User: The target is bacterial peptide deformylase: MFLSIPAIQQSLHFYLIYANLRAVLVIYMILPLTKIPTPSLHEPSQALTKDEILSPKIQKLIQDMIPTMYREKGIGLAAPQVGVNVKLCVIGKEAIPEDFFPKDSTKDLVLINPTYKRTGKRVVQETEGCLSVPGKQGKVKRYRQVHVDALDEQGNPLSFEAGGYLAHVAQHETDHLNGIVYIDKAETIWEIE

The starting minibinder is: DYFLSPEEARIRAQRTRALIKLLSKLIRYLDGLIREYKENGGDPEVIRLAEEFRAEAVKARSIVRRDENPYHLLPSLLRLFERLYKRKFG

The two are predicted to dock like this:
Amino acid sequence: MFLSIPAIQQSLHFYLIYANLRAVLVIYMILPLTKIPTPSLHEPSQALTKDEILSPKIQKLIQDMIPTMYREKGIGLAAPQVGVNVKLCVIGKEAIPEDFFPKDSTKDLVLINPTYKRTGKRVVQETEGCLSVPGKQGKVKRYRQVHVDALDEQGNPLSFEAGGYLAHVAQHETDHLNGIVYIDKAETIWEIE
Amino acid sequence: DYFLSPEEARIRAQRTRALIKLLSKLIRYLDGLIREYKENGGDPEVIRLAEEFRAEAVKARSIVRRDENPYHLLPSLLRLFERLYKRKFG
């Protein structure tokens, strides 16, 4: 095999087309994060009607929040964290158990107007971080099992039992929609290097 | 209301134009590759991968042209690039 200068140039040309495309795709529609001490993070967010959920602006917000969550390496994201005080959050599929019902566990979860109630007595402590509280982590006790009532991305009712990690994340994200940040509940808080 | 500052809106519009341009450039490259290989009896697997990659790129461009986010297509675009690159140049 003979690798000529034109063959090397063709390989590089194709790679550069893709590399530029990948770079723009990764940051495309990434929303700016709202960070402490911004007051709106501690304000209750506004519930959405079905008409508002189905509007182009809310549908676009959902589409933009999911890649923003992943680009920032979050497990979940609440709309107040992107400067929009509406009762909308997303939870990455990584937090969803394989046997999850009533939604496909291979897809990210969208929760609109979520509420939760404990359904068991066990409390679990986990280390939490938050995209809106950079450079810190804390230990937070949350219910191990909760019942969640919400609407999905189409405005249809969505109710489920959540346990373990999903329960922890769902409580974290729902709390954001009520103006509660994890540092308000943490027993210990520390700096991350 | 979903709302961006004027600067944020300008950056977003710039990214949209850039993304359409880059997808169009990829599509033109793949069209040329497919044509060349079909005309010269080239490796049929390169043709198959290039056609699949082109179809996915067209989908992504259509989404961006509707002012929607094509992020869900990134894994398939990445896999198709890697397979085509490896088959053609590896």

Advisor: Every structure and binding outcome here is a prediction, with no experimental measurement behind it.

User: Is predicted binding enhanced by mutating the binder from Y to V at position 71 and L to W at position 74?

Advisor: No, predicted binding is greatly diminished. In the parent sequence, binder Y71 rests against target P67, and binder L74 against target L25. The variant cannot be placed reliably, and neither mutation can be singled out.

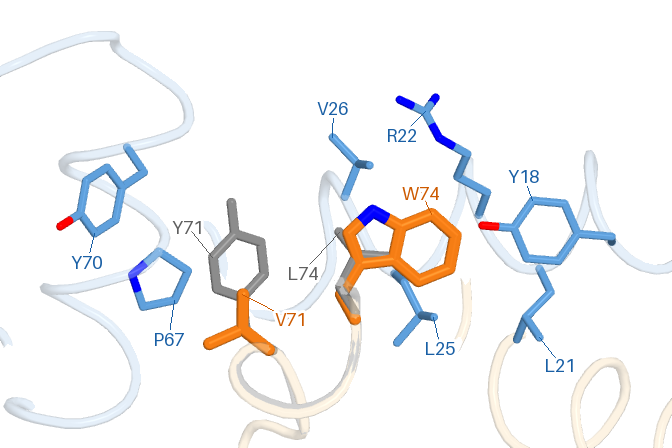
Y to V at position 71 and L to W at position 74, overlaid on the parent pose, with old side chains gray, new ones orange and target residues, including L25 and P67, blue. In every panel, a dashed line is a polar contact in that particular model; a bond that most other predictions lack is treated as absent in the text.

User: Would one anticipate weaker predicted binding with L to W at position 84 and F to Y at position 89?

Advisor: Yes, binding is predicted to be far weaker. Both original residues touch target F14, and binder F89 also meets target Q10 and S11. Larger side chains may fit poorly here, but there is no dependable pose to confirm that.

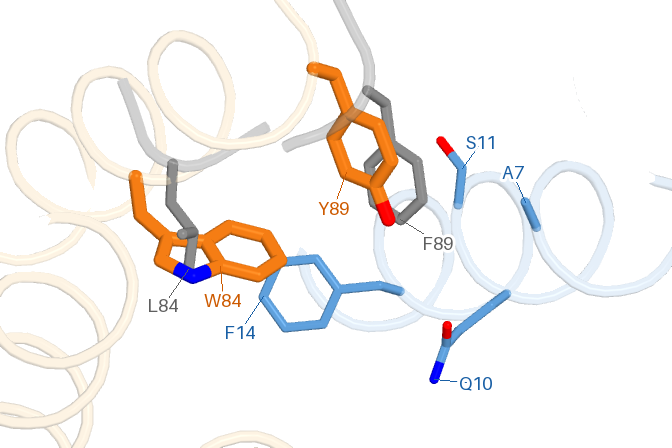
L to W at position 84 and F to Y at position 89, near target Q10, S11 and F14.

User: Is R to W at position 15 with L to M at position 77 an upgrade or a downgrade?

Advisor: Neither; it is a predicted sideways move, so the parent sequence stays. Binder R15 hydrogen-bonds to the backbone of target I27, whereas tryptophan lies against target V24 and I27, perhaps compensating with nonpolar contact. Either residue at binder position 77 only grazes the target.

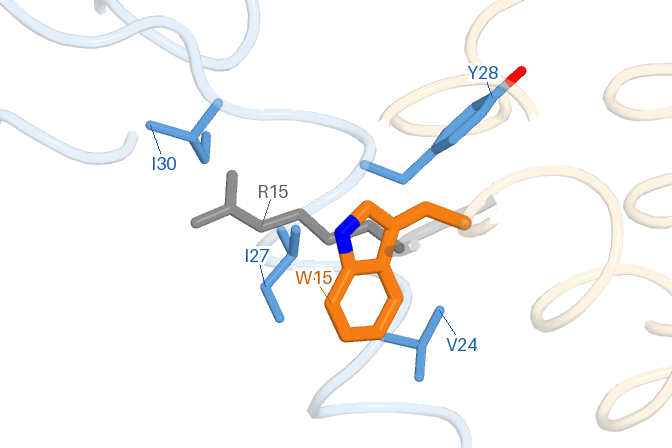
R to W at position 15, near target V24, I27 and Y28.

User: Tell me if L to A at position 19 with K to E at position 25 compromises modelled binding.

Advisor: No, predicted binding is intact, though the pair is not kept. Alanine gives up leucine's packing against target V24, L25 and Y28, while binder A18 gains contact with target V24. Binder position 25 touches target I17 with either charge.

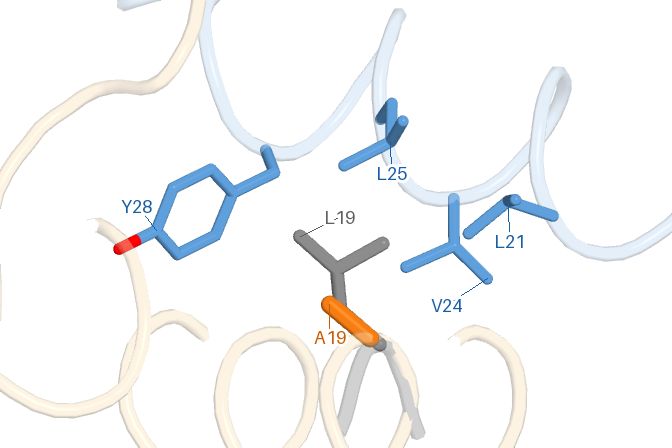
L to A at position 19, near target V24, L25 and Y28.

User: Could R to M at position 12 give the binder a tighter computed hold?

Advisor: No, a looser hold is predicted. Binder R12 forms a salt bridge with target D64, despite lying near the positive target K60. Neutral methionine hardly reaches either, and binder Y2 also loses its hydrogen bond to target D64. The bridge probably outweighs the repulsion.

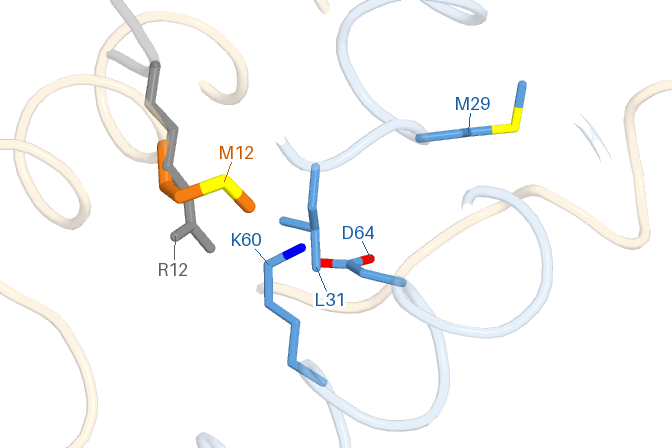
R to M at position 12, near target K60 and D64.

User: Is predicted binding enhanced by L to S at position 19 with K to S at position 25?

Advisor: No, it is sharply diminished in the prediction, with no trustworthy pose. Binder L19 and K25 originally meet a nonpolar stretch including target I17, V24 and L25. Small polar serines may suit that surface poorly, though their effects cannot be separated.

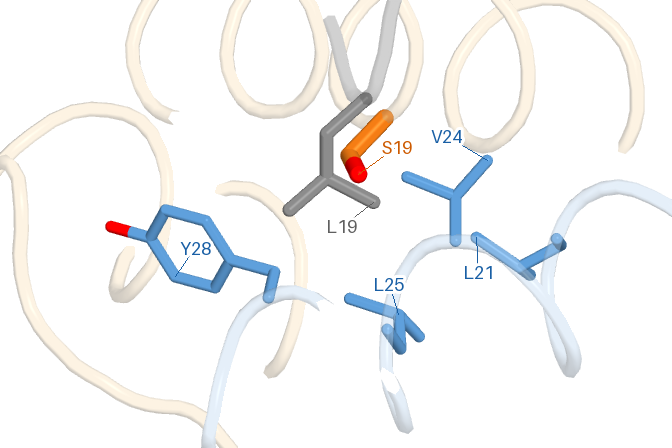
L to S at position 19, near target V24, L25 and Y28.

User: Is the variant with T to R at position 16 and L to D at position 78 expected to bind less well than the parent sequence?

Advisor: No; it is expected to bind better, and it becomes the parent sequence. Binder L78 simply leans on target Y18, whereas aspartate hydrogen-bonds to it and forms a salt bridge with target R22. Binder R16 lies against target Y28, which threonine scarcely reaches. Both the charge pairing and the longer reach plausibly help.

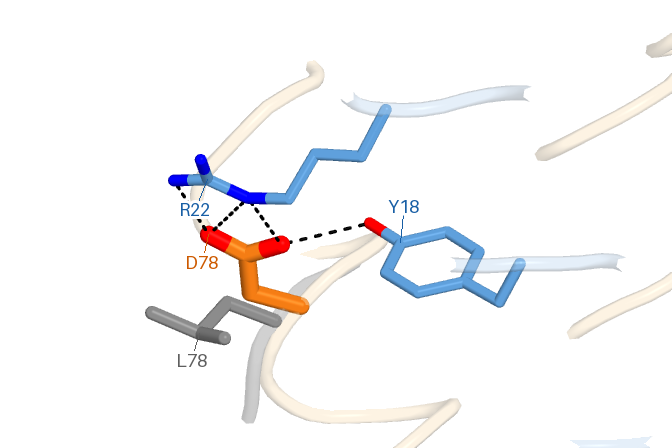
L to D at position 78, near target Y18 and R22.

User: Is L to A at position 19 alone an upgrade or a downgrade?

Advisor: A predicted upgrade, and it is carried forward. Alanine only brushes target L21, V24 and L25, but binder R15 gains contact with target Y28, and binder P70 with target M29. Less bulk may let the surrounding interface settle. The earlier neutral result involves a second mutation and a different parent sequence, either of which could mask the benefit.

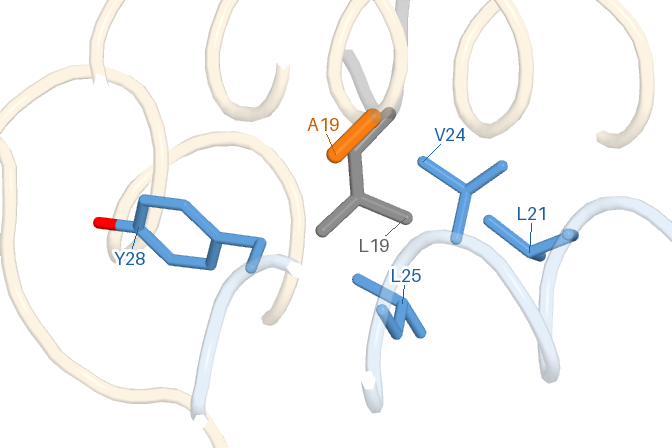
L to A at position 19, near target L21, V24 and L25.

User: Tell me if N to E at position 69 with L to Y at position 74 compromises modelled binding.

Advisor: Yes, predicted binding is severely compromised. Binder N69 makes hydrogen bonds with target M29, Q63 and D64, while glutamate merely touches target P67. Tyrosine keeps leucine's contact with target R22 and adds target L25. The lost hydrogen bonds are a plausible cause, but tyrosine's bulk may contribute.

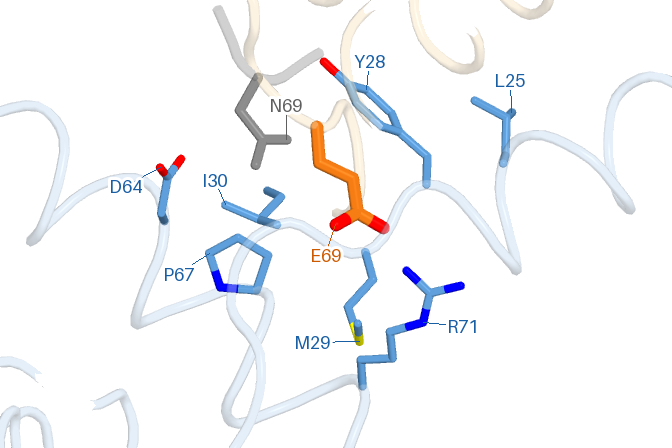
N to E at position 69, near target M29, D64 and P67.

User: Could R to A at position 16 with Y to Q at position 29 tighten the predicted hold?

Advisor: No, the modelled hold stays similar, and neither is kept. Binder Y29 covers target H13, F14 and I17, while glutamine only skims I17. The binder shifts, with position 16 touching target M29 instead of Y28. That rearrangement may offset the lost aromatic packing.

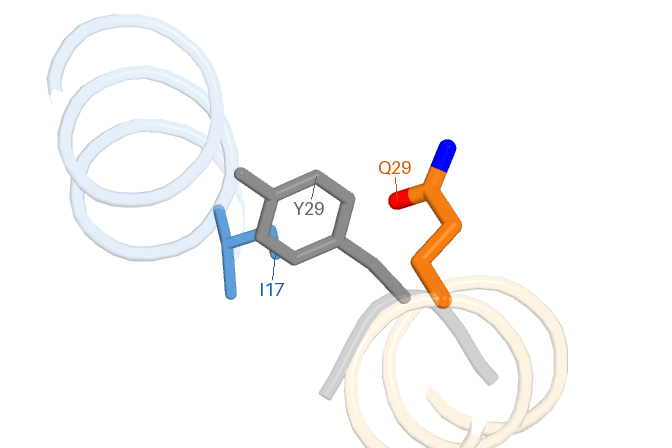
Y to Q at position 29, near target I17, with the old binder overlaid on the new pose.

User: Is computed binding enhanced by L to E at position 74?

Advisor: No, it is predicted to diminish. Leucine sits against target R22, and glutamate adds a salt bridge to it plus contact with target L25. However, the binder moves, and its L4, R12 and R15 lose packing against target P32, Y28 and I27, respectively. The bridge apparently cannot repay that disruption.

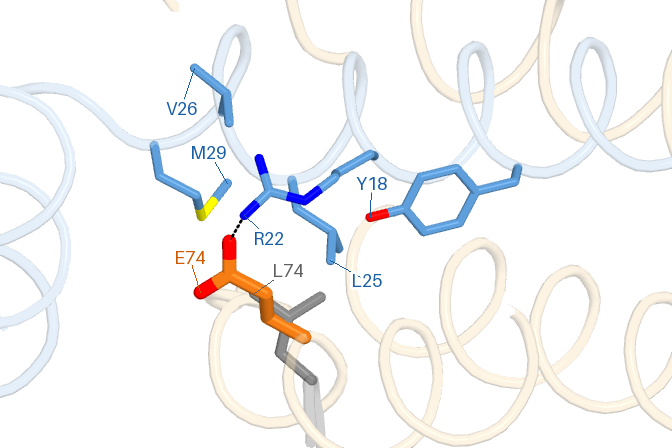
L to E at position 74, near target R22 and L25.

User: Would one anticipate weaker predicted binding with R to M at position 15?

Advisor: No, comparable binding is expected, and arginine stays. Methionine preserves the contacts with target I27 and Y28 and adds target V24. As with tryptophan, this suggests that packing matters more here than charge.

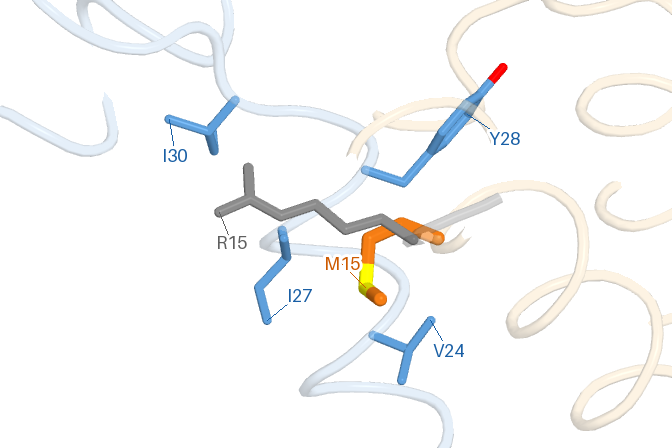
R to M at position 15, near target V24, I27 and Y28.

User: Is Y to S at position 2 with G to L at position 90 an upgrade or a downgrade?

Advisor: An upgrade in predicted binding, and both join the parent sequence. Serine largely gives up tyrosine's contact with target K57. Binder G90 grazes target M1, while leucine finds no consistent partner. Binder R15 regains its hydrogen bond to the backbone of target I27, but the mutated residues' own contacts do not explain the gain.

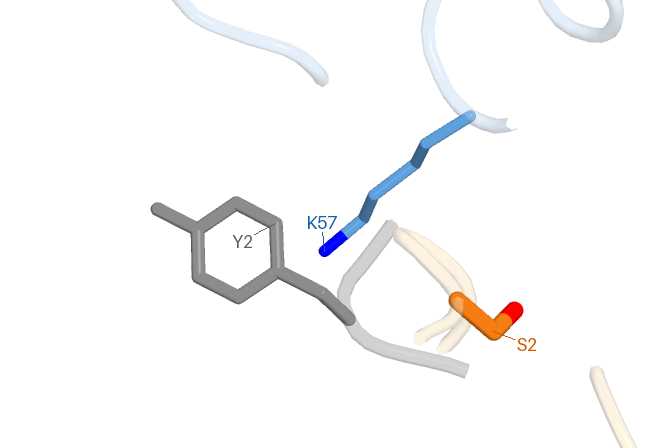
Y to S at position 2, near target K57.

User: Tell me if A to F at position 19 compromises predicted binding.

Advisor: Yes, computed binding is heavily compromised. Phenylalanine presses against target L21, V24 and L25, which alanine only brushes. Yet binder R15 loses its hydrogen bond, and binder P70 and Y71 lose contact with target M29 and I66. The ring probably crowds a spot better suited to a small residue.

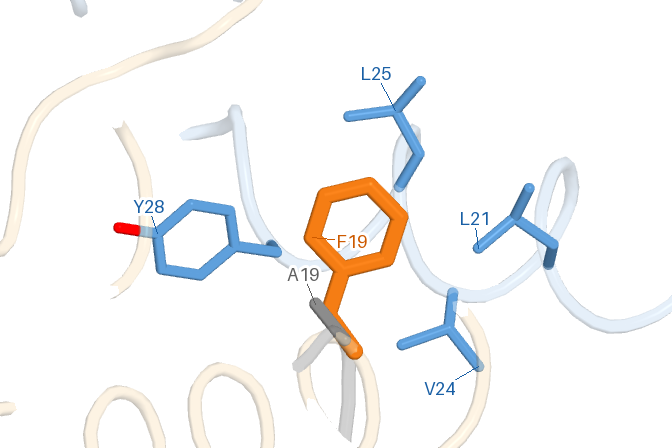
A to F at position 19, near target L21, V24 and L25.

User: Could E to I at position 8 with Y to Q at position 29 give a tighter modelled hold?

Advisor: No, a much looser hold is expected. Binder position 8 still touches target P32, but glutamine loses target H13 and F14, keeping only I17, and the binder repositions. Since the same glutamine is tolerated in an earlier pairing, it cannot be blamed alone.

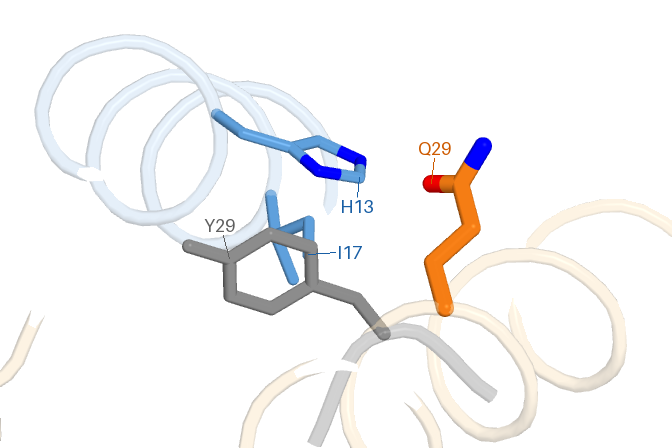
Y to Q at position 29, near target H13 and I17, with the old binder overlaid on the new pose.

User: Which sequence ranks highest overall?

Advisor: It combines Y to S at position 2, T to R at position 16, L to A at position 19, L to D at position 78 and G to L at position 90. Its predicted binding is far better than the starting binder's.

Its sequence is: DSFLSPEEARIRAQRRRAAIKLLSKLIRYLDGLIREYKENGGDPEVIRLAEEFRAEAVKARSIVRRDENPYHLLPSLDRLFERLYKRKFL

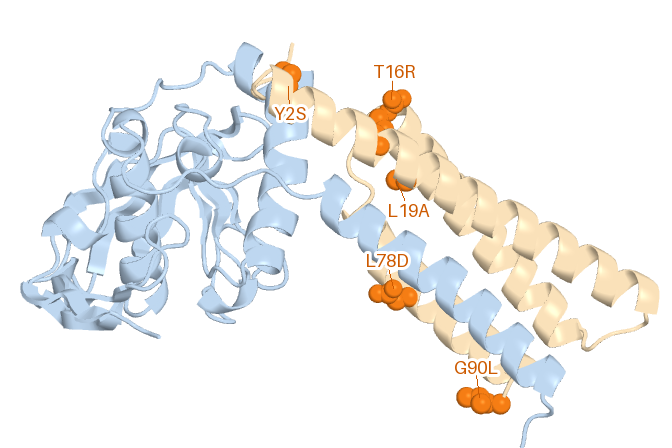
The final complex, with the target pale blue, the binder pale orange and side chains that differ from the start as orange spheres.

User: What does this target want from a binder?

Advisor: The predictions favor nonpolar packing along the target's helical surface, supported by specific polar contacts. Binder L22, L23 and L26 cover target I17, L21 and V24, while binder Y29, F53, F81, L84, Y85 and F89 surround target F14. Binder position 19 does best with small, nonpolar alanine, and position 15 accepts several long or large side chains.

The favored design also has binder R12 bridging to target D64, binder N69 hydrogen-bonding nearby, binder R16 against target Y28, and binder D78 engaging target Y18 and R22. Those last two binder residues are supported as a pair.

In the binder, the predictions argue against a bulky ring at 19, methionine at 12 and glutamate at 74. Paired mutations also cast doubt on aromatics at 74, larger rings at 84 and 89, and serines at 19 and 25. An extra local contact seems worthwhile only when the rest of the interface stays well seated.